How can a small helical protein cover a patch of nonpolar side chains while also accommodating the charged groups and exposed loop backbone around it? That is the problem posed by this site on the immunity protein Imm6, and the candidate binder is a 63-residue minibinder.

Target sequence: MTDVPPDARDDAAQVLHCALAGDSDAVVDTFDAVVDRSGMAGAYDVAWCLAAAMVGDSVPHGTWTLDFPGIDEARYDARWVARFISAYANSDVPTGEALFGAALADGQLPECLLTLAGSAVATLRRRTV

Starting binder: RNAFDFLIEEEEKRDLSLDQKEKLREMREWYEELEKSSDPEVREFGIRMFEIAFNLFVIFYLN

The predicted pose of the binder on its target:
């Protein structure tokens, strides 16, 4: 059994720090460094950590779908983030990997990762009141 | 509790179209349904998921 690697947790923390500062270029640079060190699998692990930070570790049994009014009309990156987080909530690694690969193939991965990071920052700030 | 108060504050602060107000009401109804759950673990988790969904809704539908 493999937990999320410690490097991925450290890299996710760096992503959040950069995103909190509003520095989109630094977020991208952090992911690029992860890819240089650990490949796309490393970037996936970082994204999975961001989903974990938002969703938490006490997920009730059931099938979970993150949705909101107007999602069908939303941009690619918004729909992607909702689906990626849903995959995490359902412990559906194959779907998470497929979504990651699809965003890469569609040329949308940087936008999706930026949106994921922004969602994580916004969510975690609300929880630290 | 705080998420519901924030949702109302966002509506009051924004110059929203009628469609945006209707969608925001749908979000509020979802939150109210979550609060009716008698299982606190399901309720607390549902509220966490609601917060994530609300952030995306604000970023992409209200802006």

All structures and effects on binding described here are computed predictions, not laboratory measurements. Each variant is made from, and compared with, the template, meaning the best design so far. Mutations are always in the binder, which initially meets the target through its second and third helices.

Does E26P compromise predicted binding relative to the starting design?

Result: No, it roughly matches it, and the template stays. In helix 2, both glutamate and proline rest against target Pro69. Binder Tyr61 gains contact with target Phe68 and a hydrogen bond to the Gly70 backbone, without a clear net benefit.

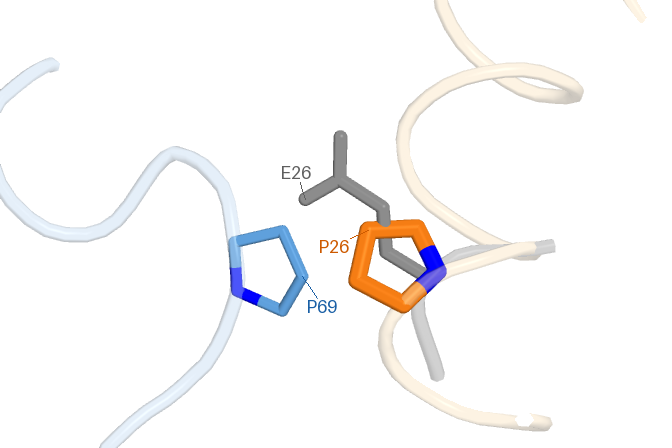
E26P beside target Pro69, with the old side chain gray, the new one orange and target residues blue. Here and below, any dashes link polar atoms that lie close in one sampled model; the text follows the consensus of the predictions, so the two can differ.

Statement: F60V would impair recognition of the target. True?

Result: Not true; predicted recognition improves greatly, and this variant becomes the template. The helix 3 phenylalanine touches target Asp77, Ala78 and Thr115, whereas valine touches only Ala78. Binder Tyr61 gains the same contacts as with E26P, so these alone are unlikely to explain the gain. The smaller side chain may relieve crowding.

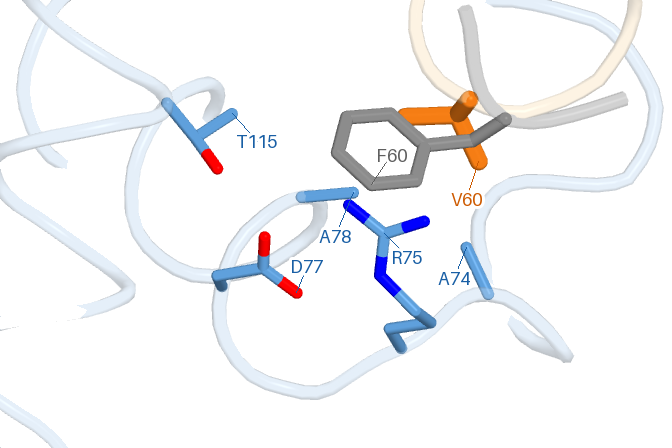
F60V with target Asp77, Ala78 and Thr115.

How does K23V/V42F compare with the template in predicted affinity?

Result: It falls short. In helix 2, valine keeps the lysine's contact with target Pro69. In helix 3, Phe42 leans on target Trp64, which Val42 only grazes. Meanwhile, binder Trp30 loses contact with target Asp67, Phe68 and Pro69. Because the mutations come together, neither can take the blame alone.

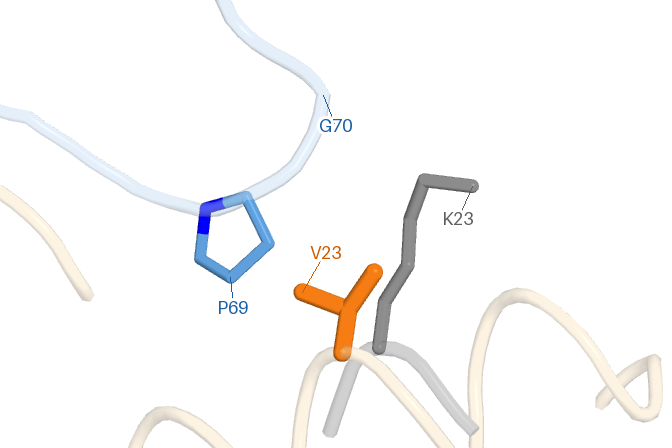
K23V near target Pro69 and Gly70.

Is V42Q likely to hurt the interaction with the target?

Result: No, the modelled interaction stays about the same. Unlike valine, glutamine hydrogen-bonds to the backbone of target His61 and settles against Trp64, while binder Glu41 reaches target Pro60. A new hydrogen bond may merely replace one to water, and the template is unchanged.

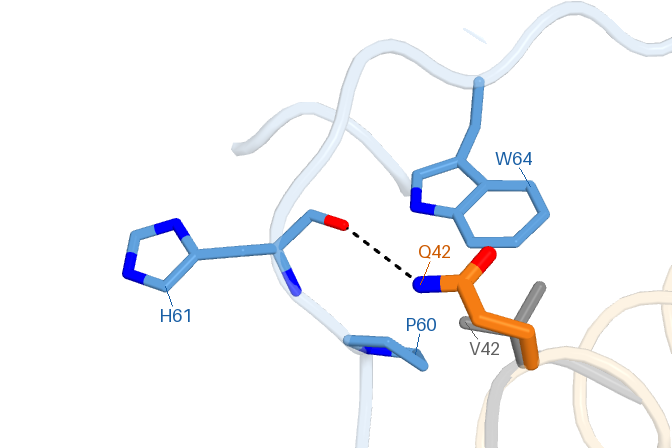
V42Q with target Pro60, His61 and Trp64.

Is the R48I variant predicted to be a stronger binder?

Result: No, it is expected to bind about as well and is not kept. In helix 3, isoleucine retains contact with target Val55 but gives up arginine's hydrogen bond to that residue's backbone. It also removes a positive charge beside target Arg127, so the lost bond and the relieved repulsion may cancel.

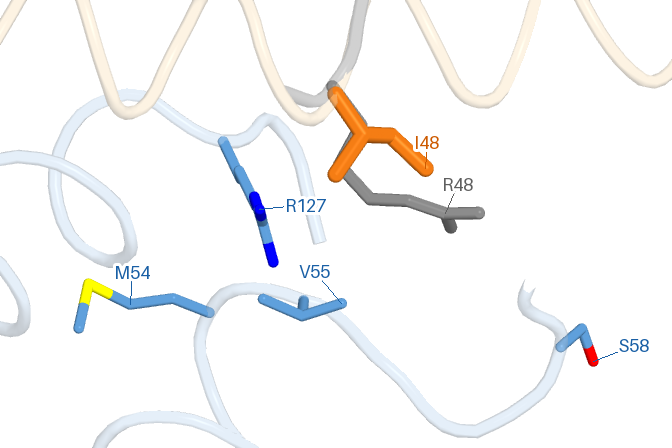
R48I among target Val55, Ser58 and Arg127.

Does K23E compromise binding relative to the template?

Result: Yes, predicted binding suffers greatly. Glutamate still touches target Pro69, but binder Trp30 loses contact with target Phe68 and Pro69. Charge reversal is a plausible cause, since this target loop carries Asp67 and the binder's own Glu26 lies one helical turn from the mutation.

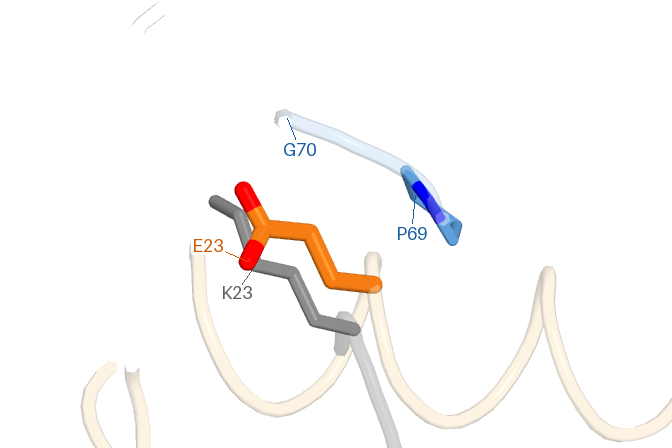
K23E beside target Pro69 and Gly70.

Statement: F45R would impair recognition of the target. True?

Result: True, modelled recognition is severely impaired. From helix 3, Phe45 lies against target Val55, Val59, Pro60 and Trp64. Arginine keeps all but Val55, and binder Trp30 loses target Asp67 and Pro69. Placing a charge on so nonpolar a surface probably carries a cost in stripping away water.

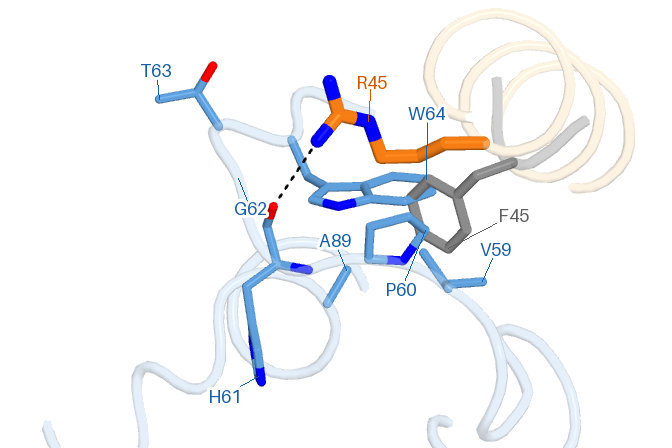
F45R with target Val59, Pro60 and Trp64.

How does F4L/V42Q compare with the template in affinity?

Result: It outperforms the template in the prediction, and both mutations carry forward. Gln42 again engages target His61 and Trp64, while position 4, in helix 1, has no lasting target contact before or after. Target Arg126 gains contact with binder Phe6 and a salt bridge to binder Glu10. Since V42Q alone is neutral, F4L or the combination appears responsible, perhaps by repositioning helix 1.

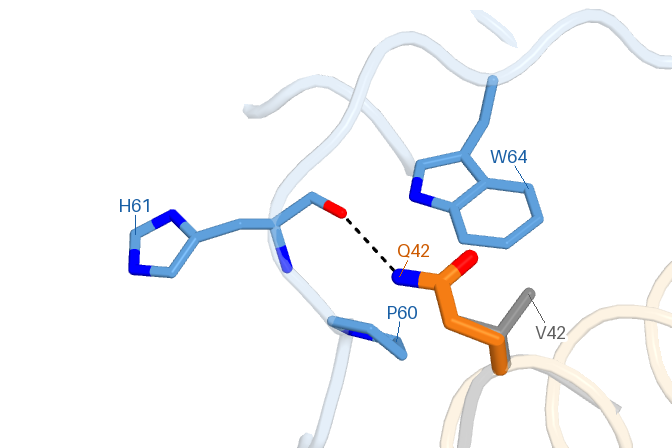
V42Q, from F4L/V42Q, near target Pro60, His61 and Trp64.

Is W30Q likely to hurt the interaction?

Result: No, it is predicted to help, and it joins the template. In helix 2, tryptophan by now only brushes target Asp67, and glutamine makes similarly faint contact with Asp67 and Pro69. These contacts do not explain the improvement.

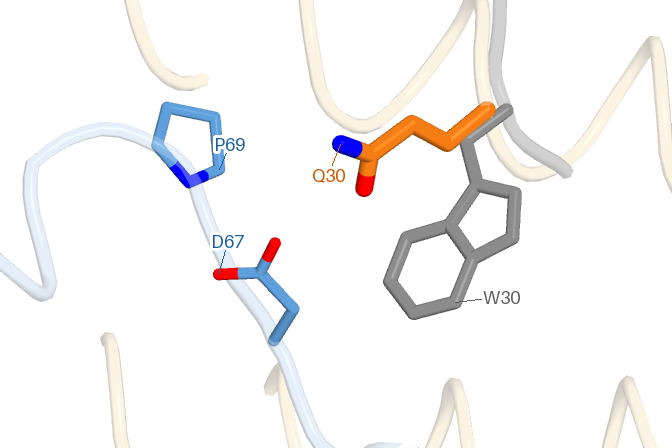
W30Q beside target Asp67 and Pro69.

Is the E26Y variant a stronger binder in the model?

Result: No, its computed binding is about the same, so Glu26 stays. Tyrosine meets target Pro69 just as glutamate and proline do, suggesting that this contact demands no particular chemistry.

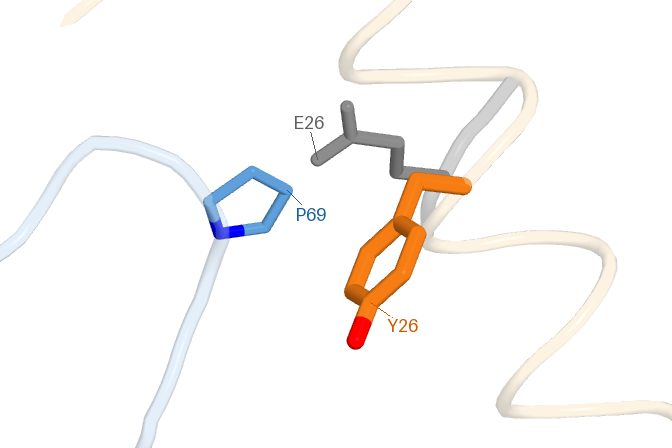
E26Y next to target Pro69.

Does F45L compromise binding relative to the template?

Result: Yes, predicted binding weakens. Leucine preserves the ring's contacts with target Val59, Pro60 and Trp64 but misses Val55, which binder Met49 now touches. The salt bridge from binder Glu10 to target Arg126 disappears, although one forms from binder Glu51 to target Arg127. Being nonpolar seems insufficient here without the ring's size and shape.

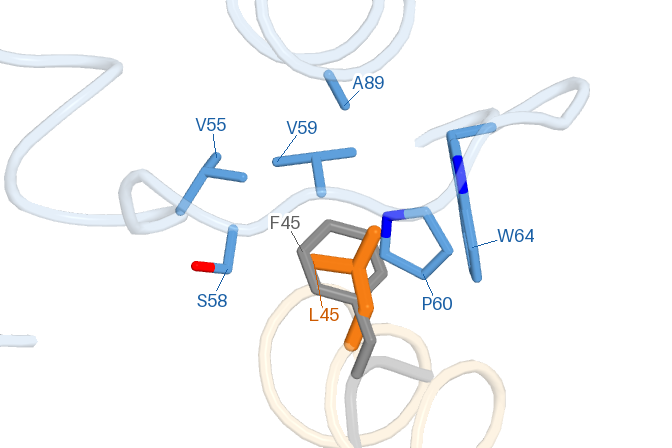
F45L among target Val55, Val59, Pro60 and Trp64.

Statement: F54I would impair recognition of the target. True?

Result: True, computed recognition declines. Phe54, in helix 3, only skims target Arg126, and isoleucine makes no persistent target contact. Binder Glu10 loses its bridge to Arg126, and binder Ile52 loses target Ile85, so the ring may support the interface indirectly.

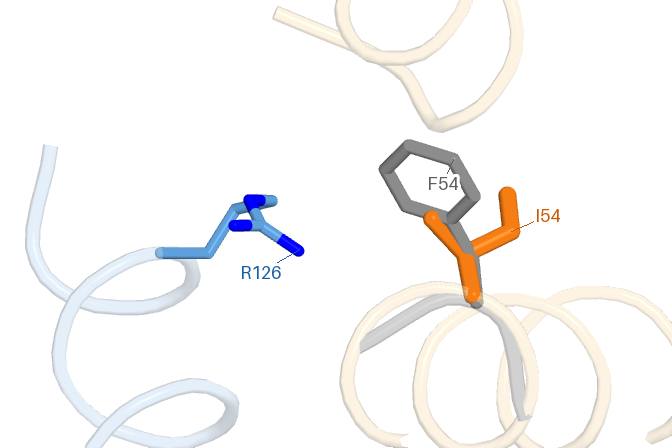
F54I near target Arg126.

How does F45E compare with the template in predicted affinity?

Result: It falls short. Glutamate retains target Pro60 and Trp64 but loses the ring's contacts with Val55 and Val59. Binder Glu10 again loses its bridge to target Arg126. A carboxylate is probably a poor partner for this nonpolar patch.

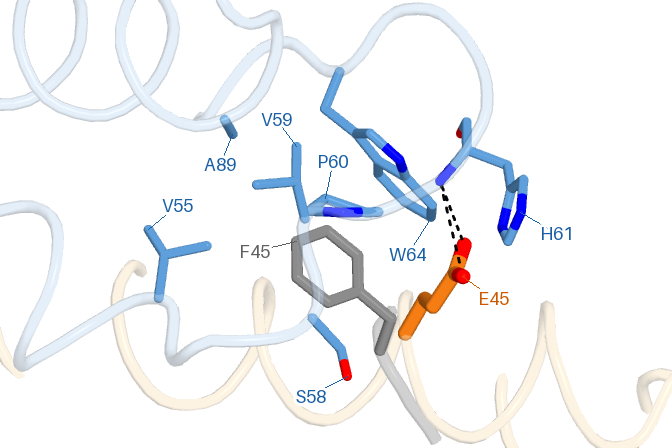
F45E with target Val55, Val59, Pro60 and Trp64.

Is M49L likely to hurt the interaction?

Result: No, the predicted interaction holds steady, and the template keeps Met49. This helix 3 methionine reaches target Trp64, Leu66 and Ala89, whereas leucine reaches only Trp64. Binder Phe45 picks up Ala89, which may compensate.

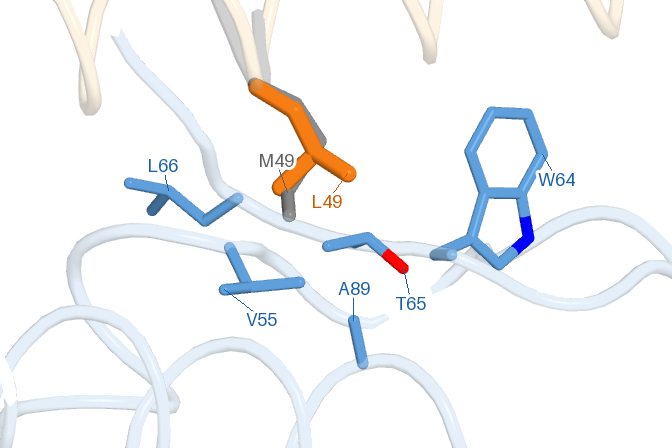
M49L among target Trp64, Leu66 and Ala89.

Is the F6W variant expected to be a stronger binder?

Result: Yes, it is predicted to be stronger and becomes the template. Both rings lie against target Arg126 from helix 1, but the larger, electron-rich indole may suit the positive guanidinium group better. Binder Arg48 also gains a backbone hydrogen bond to target Arg127, and binder Met49 reaches target Val55. The gain comes despite binder Lys13 approaching the like charge of Arg126.

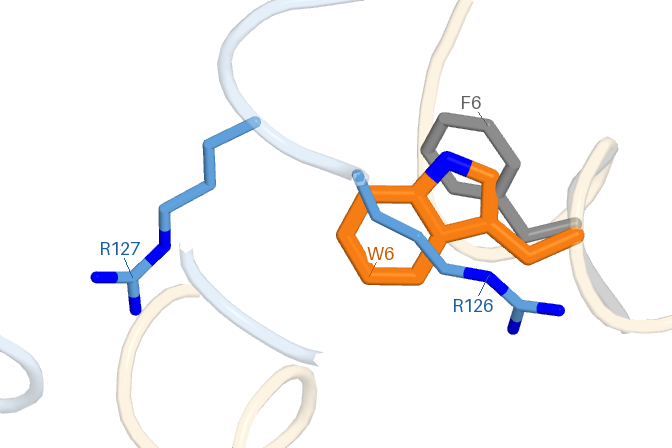
F6W beside target Arg126 and Arg127.

Does E41L/E51D compromise binding relative to the template?

Result: Yes, modelled binding is weaker. In helix 3, Leu41 keeps only a trace of glutamate's contact with target Pro60. The shorter Asp51 pairs with target Arg126 instead of Arg127, and binder Glu10 loses its bridge to Arg126. The acids may compete, but neither mutation is tested separately.

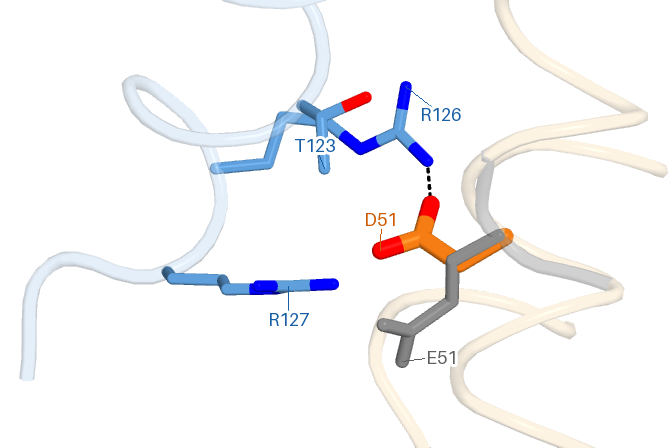
E51D with target Thr123, Arg126 and Arg127.

Statement: D15L would impair recognition of the target. True?

Result: True, recognition is predicted to suffer. Neither side chain at this loop position holds a contact with the target, yet binder Trp6 and Glu10 both lose target Arg126. Aspartate often stabilizes turns, so it may help the loop keep helix 1 in place.

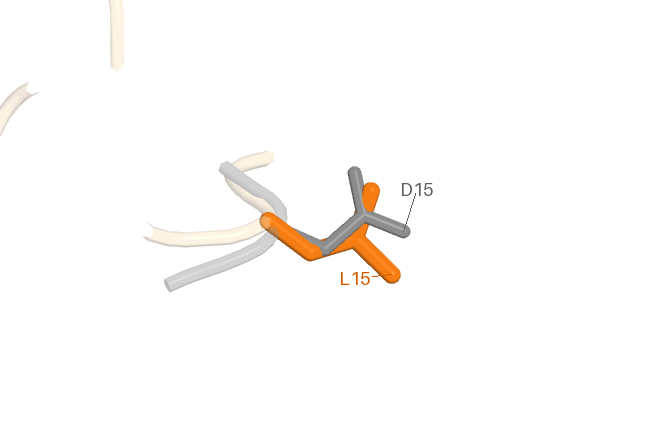
D15L, with no target residue close enough to be drawn.

The best design overall is F4L/F6W/W30Q/V42Q/F60V. It is predicted to bind far better than the starting design, and its interface is modelled with confidence.

Final binder: RNALDWLIEEEEKRDLSLDQKEKLREMREQYEELEKSSDPEQREFGIRMFEIAFNLFVIVYLN

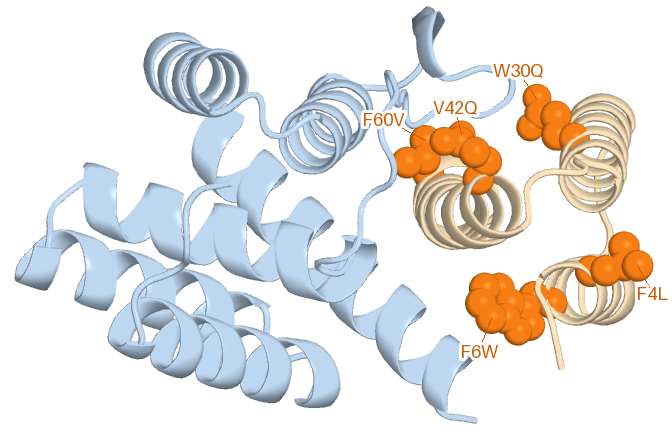
The final complex, with the target pale blue, the binder pale orange and side chains that differ from the start as orange spheres.

The predictions favor a nonpolar face on binder helix 3, with side chains sized to fit. Phenylalanine suits position 45, where arginine, leucine and glutamate all lose target Val55 and fare worse, while valine does far better than phenylalanine at position 60. Between them, binder Met49, Ile52, Leu56 and Phe57 cover target residues including Leu66, Phe68 and Ile85, and binder Asn55 hydrogen-bonds to target Thr123 and Arg126. Of these binder residues only Met49 is varied, and leucine is tolerated there.

At the edge, the predictions favor meeting target Arg126 with tryptophan at binder position 6 and glutamate at 10, since every variant that loses the Glu10 salt bridge fares worse. They prefer glutamine to tryptophan at 30 and allow some freedom at 26, 42 and 48. They argue against an acid in place of binder Lys23, a charge at 45, and assuming that binder residues such as Asp15 and Phe54 are dispensable because they make little or no contact with the target.